Researcher: The binder covers a surface of helices and loops, part hydrophobic and part acidic, on a VapC family toxin from a type II toxin-antitoxin system of the DPANN group.

The target is: MGYLIDTSILIEIENNNHRIIEEIEKLRHSAETNLFISIFNFCEIYYGAINKNEKNKSKTVERLNEYDLLNTTQKTGKIFCELLCELKKAGKLIPYFDLFIAAIAVENNLTLITGDNHFRNISRLHQVILTI

The starting minibinder, 72 residues long, is: MSVDEQLEGLIRAIREYPYLSQREKRIEIDYIRERFRRGYSIEQLIFSLQVTLAIAKALYEAGVVGDRRNGN

Here is the predicted structure of the unmutated complex.
Amino acid sequence: MGYLIDTSILIEIENNNHRIIEEIEKLRHSAETNLFISIFNFCEIYYGAINKNEKNKSKTVERLNEYDLLNTTQKTGKIFCELLCELKKAGKLIPYFDLFIAAIAVENNLTLITGDNHFRNISRLHQVILTI
Amino acid sequence: MSVDEQLEGLIRAIREYPYLSQREKRIEIDYIRERFRRGYSIEQLIFSLQVTLAIAKALYEAGVVGDRRNGN
């Protein structure tokens, strides 16, 4: 069982939300592999530090390096297009940024851990929505 | 410029963006406000928004989404 951790959860961990930290540590302990983040999650978090000094930027990378990073592939693009068509037909579009994160999770057979409930629009996506 | 003024600037940019339908604009505005409430920094909101806007433009130019003549 593998997990992709969304930015909303990463922010809560950074802010010392003990309930969220406990949930993630349970997943980390039970997982057969490391926890994952997507390239989009990495960039979003790192860009939040883009104007900070080198020490703070390096600390951000060190924290993110505790996760295995997943990039996009051609298959990511195919799944993104499939999900886009399905959601458009159903009138259930979500932000395109999040749709790419969902495509990576589906591609890699990962469960997305997120605080954002609009991922429920994607029936192909295994997910755990945590209340933040 | 205050963080609140920066947020309103991002919302204005969404409203004026030619490659999103009115429905897509509403979805993005609701989302950016909610994420701001949950503690995302302005920089984080800028990043994900820029990615969304680039994707929206590409899909519009390919004829997939965002027909503003009929869907506004």

Modeller: Its second and third helices supply most of the interface. All structures and binding effects here are computed estimates, untested by experiment.

Researcher: What does Arg35Met do, in the binder's second helix?

Modeller: Predicted affinity falls sharply. Arginine forms a salt bridge with target Glu44, whereas methionine only grazes target Asp116. Binder Ser48 also loses its hydrogen bond to that glutamate. This acidic patch seems to want a positive charge.

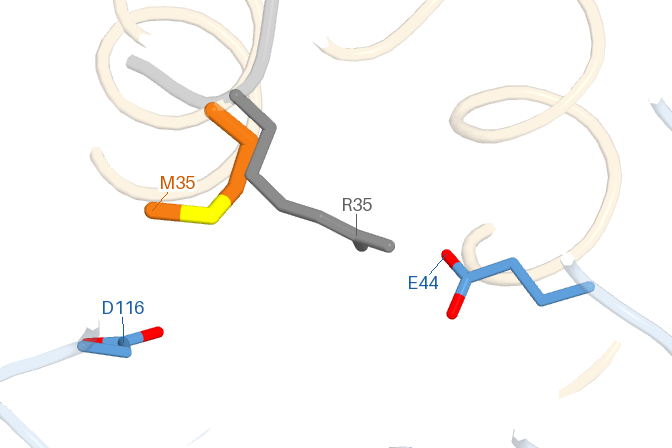
Arg35Met near target Glu44 and Asp116, with the old side chain gray, the new one orange and target residues blue. Throughout, dashed lines are the polar contacts of just the one model drawn; only those that persist from model to model count as bonds in the text.

Researcher: And Glu28Ala, in the same helix?

Modeller: It comes out behind in the prediction. Glutamate rests against target Pro95, and alanine is probably too short to maintain that contact.

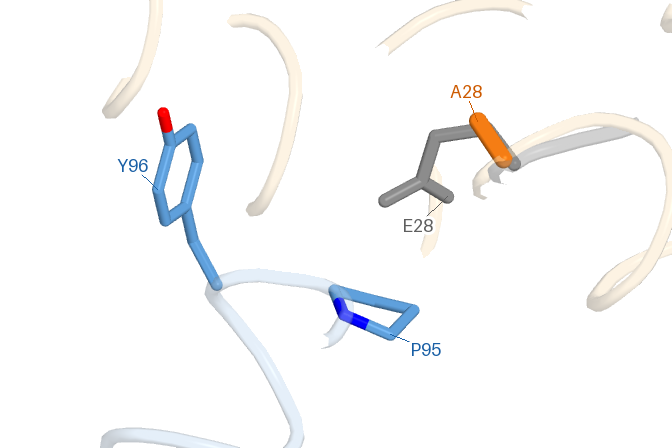
Glu28Ala with target Pro95 and Tyr96.

Researcher: What about Leu59Met, in the third helix?

Modeller: It is predicted to be damaging. Both side chains touch target Leu84, but methionine trades target Tyr96 for Phe80. Branched leucine may fit better than a flexible chain.

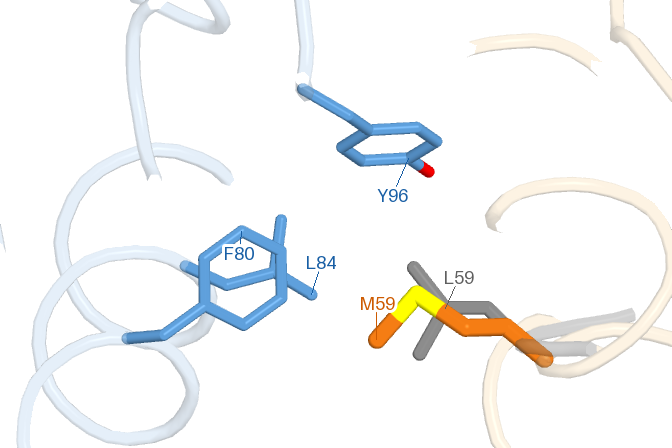
Leu59Met with target Phe80, Leu84 and Tyr96.

Researcher: How does Gln44Phe fare, earlier in that helix?

Modeller: Far behind in the prediction. Glutamine lies against target Glu44 and Gly48. The ring additionally reaches target Thr7, Ile11 and Ile45, but binder Ser48 loses its hydrogen bond and binder Glu43 leaves target Tyr47. The bulk apparently unsettles its neighbors.

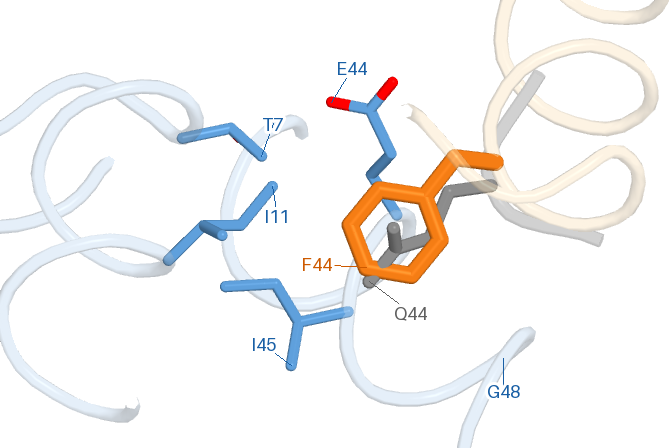
Gln44Phe among target Thr7, Ile11, Glu44, Ile45 and Gly48.

Researcher: And Glu24Phe/Ile55Leu, one substitution in each interface helix?

Modeller: Predicted affinity falls. Phenylalanine replaces a hydrogen bond to target Tyr96 with nonpolar contact along Leu93, Ile94 and Tyr96, while binder Ile27 leaves target Leu93. Leucine keeps isoleucine's partners, target Tyr96 and Phe100. The lost bond may matter, but either substitution could be responsible.

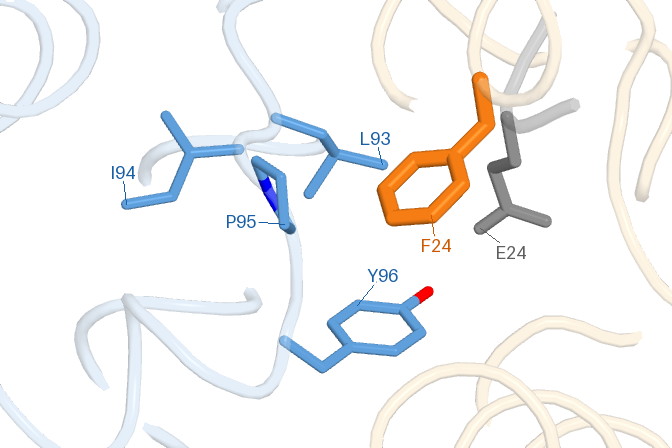
Glu24Phe beside target Leu93, Ile94, Pro95 and Tyr96.

Researcher: What happens with Glu43Trp/Thr52Ser, both in the third helix?

Modeller: This mutant comes out ahead in the prediction and becomes the best design so far. Tryptophan keeps the contact with target Tyr47 and extends to Asn51. Serine retains threonine's hydrogen bond to the target Phe97 backbone but sheds its packing against Tyr96. The broad ring, the smaller hydroxyl-bearing side chain or both may help.

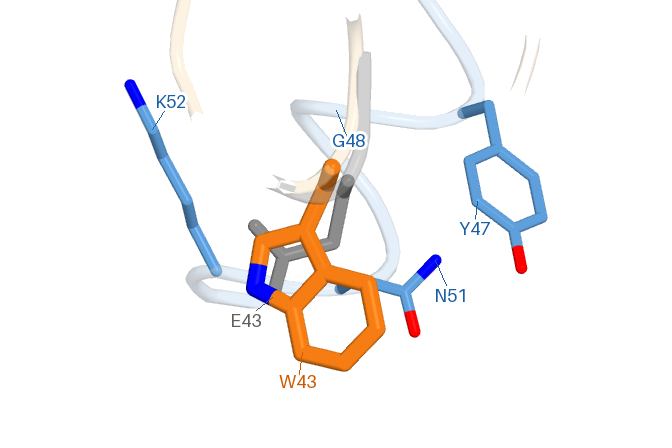
Glu43Trp with target Tyr47, Gly48, Asn51 and Lys52.

Researcher: On that background, what does Gln44Val/Leu59Trp do?

Modeller: It is predicted to be severely damaging. Valine still touches target Glu44, while tryptophan leaves target Tyr96 and lies against Phe80, Cys81 and Leu84. Binder Arg35 loses the salt bridges it now makes to target Asp98 and Asp116. The pair may shift the binder, though the blame cannot be divided.

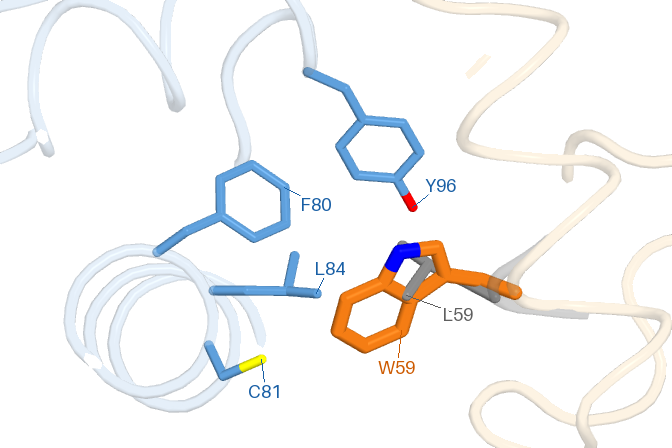
Leu59Trp with target Phe80, Cys81, Leu84 and Tyr96.

Researcher: And Glu34Leu, in the second helix?

Modeller: Predicted affinity rises, so the substitution is kept. Glutamate only brushes target His118, and leucine has no lasting target contact. Binder Tyr31 loses its hydrogen bond and packing with target Asp98, and binder Arg35 its bridge to target Glu44, though it still pairs with both aspartates. The contacts do not explain the gain.

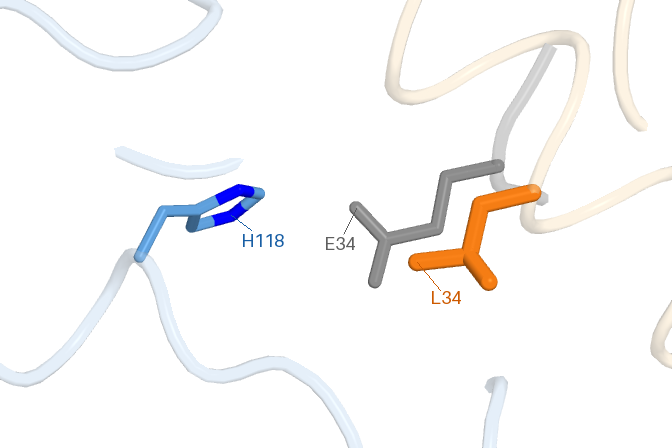
Glu34Leu near target His118.

Researcher: What about Ser52His, back in the third helix?

Modeller: The prediction puts it behind the best design so far. Serine here hydrogen-bonds to the backbone of target Tyr96 and Phe97. Histidine keeps only the Tyr96 bond and presses against target Pro95 and Tyr96, while binder Ile27 and Glu28 lose that proline. Crowding may outweigh the hydrogen bonds that binder Tyr31 gains.

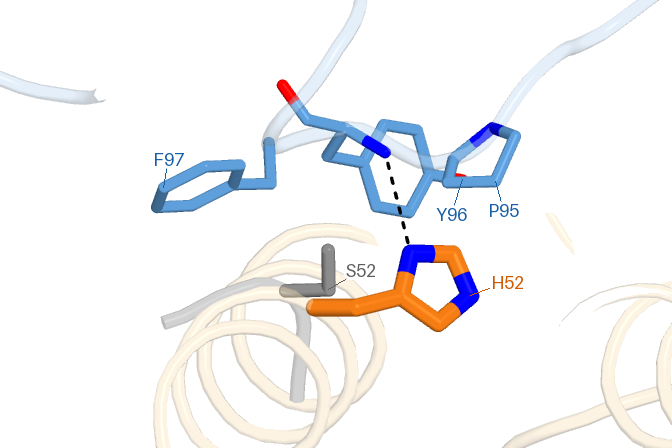
Ser52His with target Pro95, Tyr96 and Phe97.

Researcher: How does the charge reversal Glu24Arg fare?

Modeller: It is predicted to be advantageous and is carried forward. Like glutamate, arginine touches target Leu93 and hydrogen-bonds to Tyr96. It also lies against that tyrosine and bonds to the target Ile94 backbone. A long chain ending in hydrogen-bond donors plausibly suits this loop, since it can engage a backbone carbonyl.

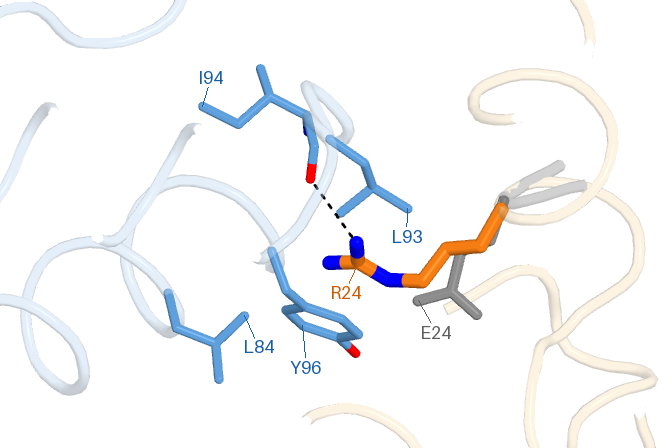
Glu24Arg with target Leu84, Leu93, Ile94 and Tyr96.

Researcher: And Asn72Asp, at the tip of the binder's tail?

Modeller: Predicted affinity is about unchanged, so asparagine stays. Aspartate still touches target Lys88, adding contact with Leu93 and a hydrogen bond to Tyr96. The backbone of binder Val64 loses its bond to that lysine, perhaps offsetting the gains.

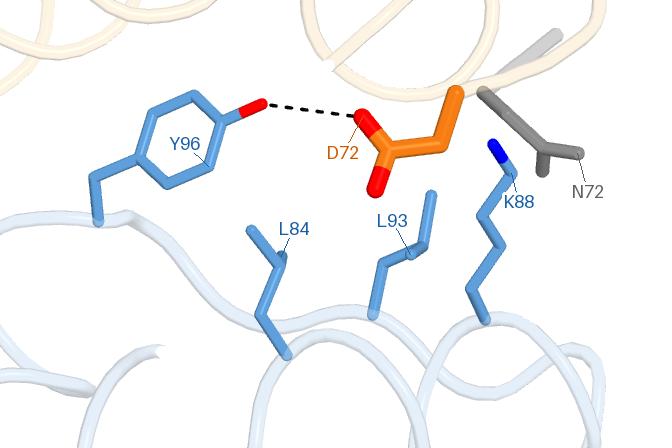
Asn72Asp with target Leu84, Lys88, Leu93 and Tyr96.

Researcher: What does Ile27Val do, in the second helix?

Modeller: It is predicted to be tolerated, without gain, and is not kept. Valine preserves the contacts with target Leu93 and Pro95 and adds Ile94. Either branched hydrophobic residue seems adequate here.

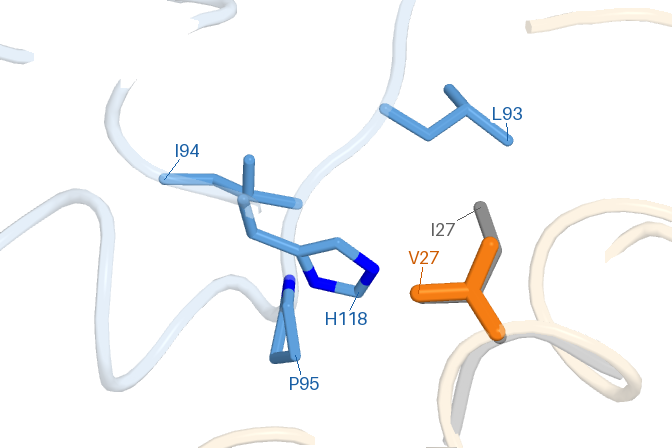
Ile27Val with target Leu93, Ile94, Pro95 and His118.

Researcher: And Asn72Leu, in the tail?

Modeller: It comes out about level in the prediction, and asparagine again stays. The contact with target Lys88 disappears with nothing stable replacing it, suggesting that it contributes little.

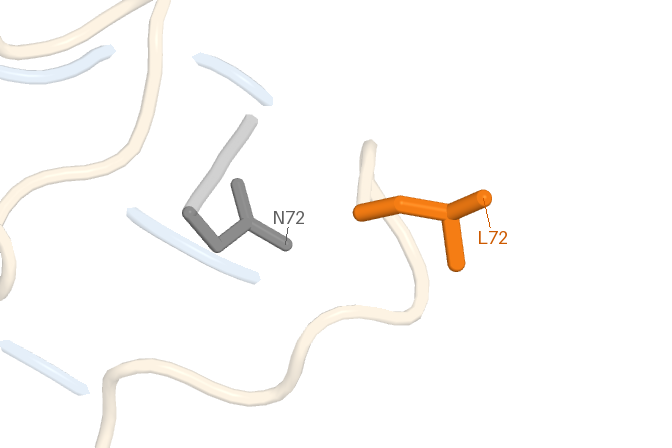
Asn72Leu, with the old binder overlaid on the new pose and no target residue near enough to draw.

Researcher: What about Arg35Leu/Tyr40Leu, in the second helix and the following loop?

Modeller: Predicted affinity falls steeply. Position 35 loses its salt bridges to target Asp98 and Asp116. Leucine at 40 still meets target Thr7 and Ile11, but lacks tyrosine's contact with target Ser8 and the hydrogen bond to its backbone. The result echoes Arg35Met, although the tyrosine's share is unknown.

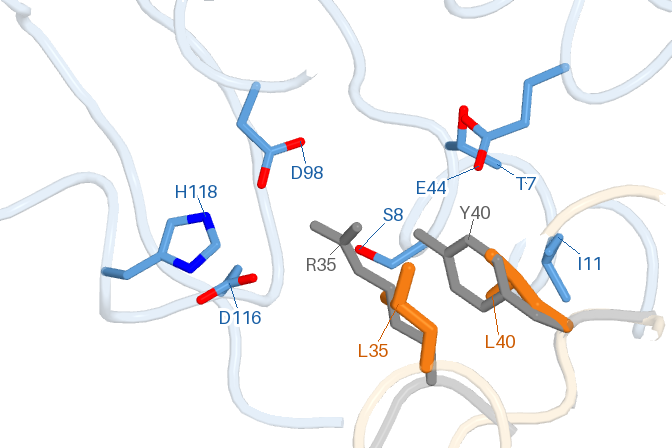
Arg35Leu/Tyr40Leu with target Thr7, Ser8, Ile11, Glu44, Asp98, Asp116 and His118.

Researcher: How does Ser48Leu fare, in the third helix?

Modeller: It comes out behind in the prediction. Serine touches target Phe97 and hydrogen-bonds to Glu44. Leucine touches both but offers no such bond, probably a poor exchange beside a carboxylate.

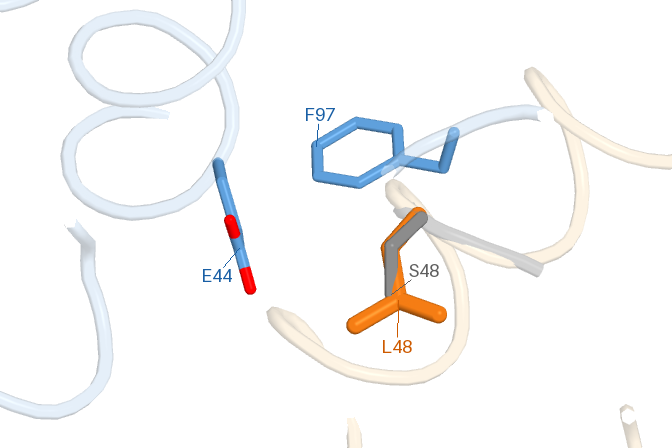
Ser48Leu with target Glu44 and Phe97.

Researcher: And Ala56Leu, two turns along?

Modeller: It is predicted to be very damaging. Both residues contact target Tyr96, but with leucine present, binder Arg24 loses its hydrogen bond to that tyrosine. There seems to be little spare room.

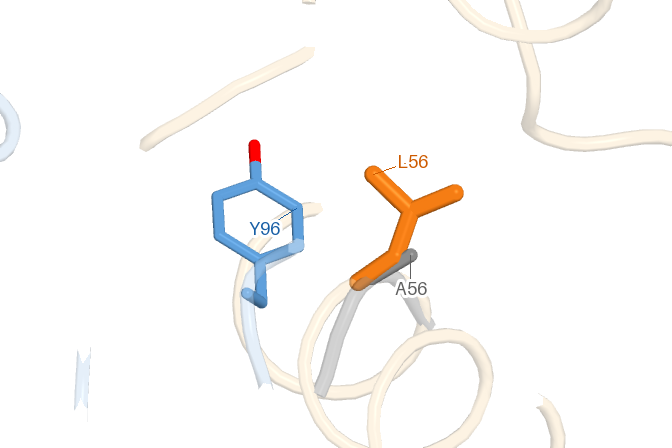
Ala56Leu beside target Tyr96.

Researcher: What does Ser48Thr do?

Modeller: Predicted affinity falls. Threonine keeps both the hydrogen bond to target Glu44 and the contact with Phe97, so the contacts offer no explanation. Its extra methyl may fit poorly, or its branching may suit the helix less.

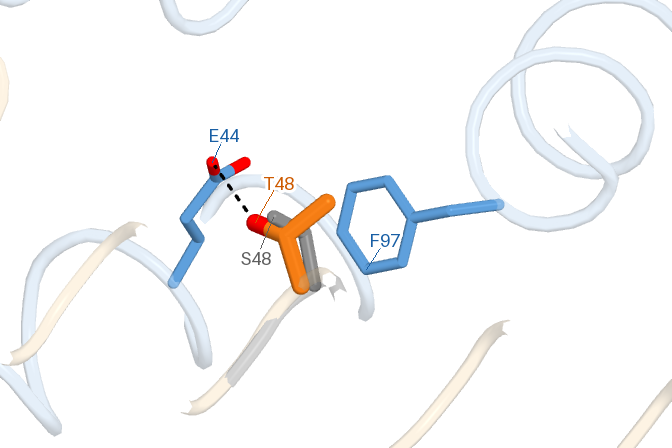
Ser48Thr with target Glu44 and Phe97.

Researcher: And Ala56Met/Gly71Tyr, in the third helix and the tail?

Modeller: This mutant comes out far behind in the prediction. Methionine, like alanine, contacts only target Tyr96. In the tail, glycine skims target Leu93, while the new tyrosine finds no stable partner. Crowding at binder position 56 would agree with Ala56Leu, but the tail substitution may also contribute.

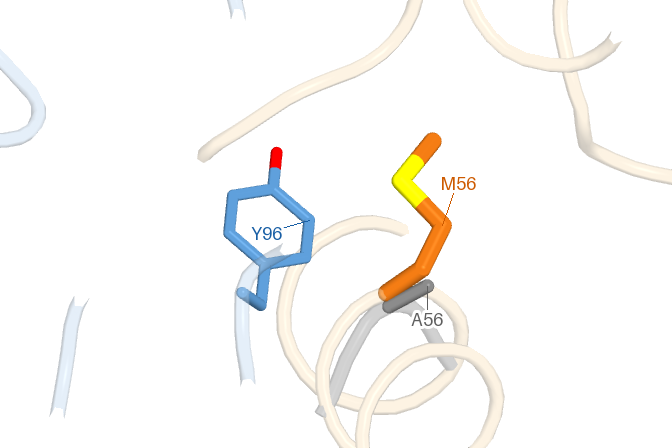
Ala56Met beside target Tyr96.

Researcher: Which design is best overall?

Modeller: Glu24Arg/Glu34Leu/Glu43Trp/Thr52Ser, which comes out far ahead of the start in the prediction, with a confidently modelled interface.

Its sequence is: MSVDEQLEGLIRAIREYPYLSQRRKRIEIDYIRLRFRRGYSIWQLIFSLQVSLAIAKALYEAGVVGDRRNGN

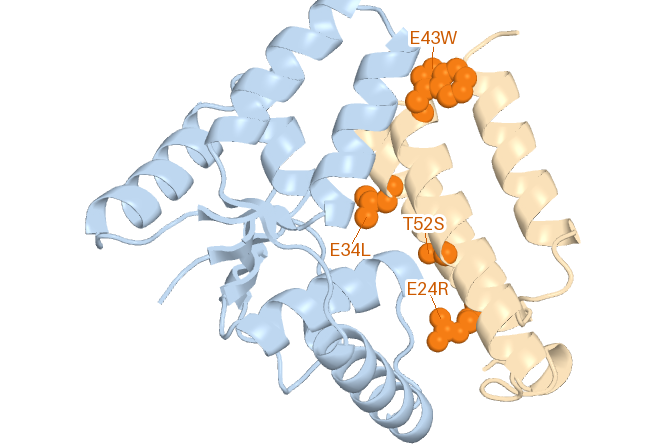
The final complex, with the target pale blue, the binder pale orange and side chains that differ from the start as orange spheres.

Researcher: What does this target want from a binder?

Modeller: The predictions favor arginine at binder position 35, facing target Asp98 and Asp116, and at 24, bonding to target Ile94 and Tyr96. They favor small residues along the third helix: serine at 48, alanine at 56, and serine at 52, whose gain comes jointly with tryptophan at 43. They also prefer glutamate to alanine at 28, glutamine at 44, and leucine at 59 and, for unclear reasons, 34. Binder Phe47, Val51 and Ile55 provide hydrophobic contact around target Tyr96 and Phe97, and binder Arg38 and Tyr40 add polar bonds, though none is varied alone. Positions 27 and 72 allow some latitude.

The predictions disfavor removing the charge at 35 or adding bulk at 44, 48, 52 and 56, even when the larger side chain touches more of the target.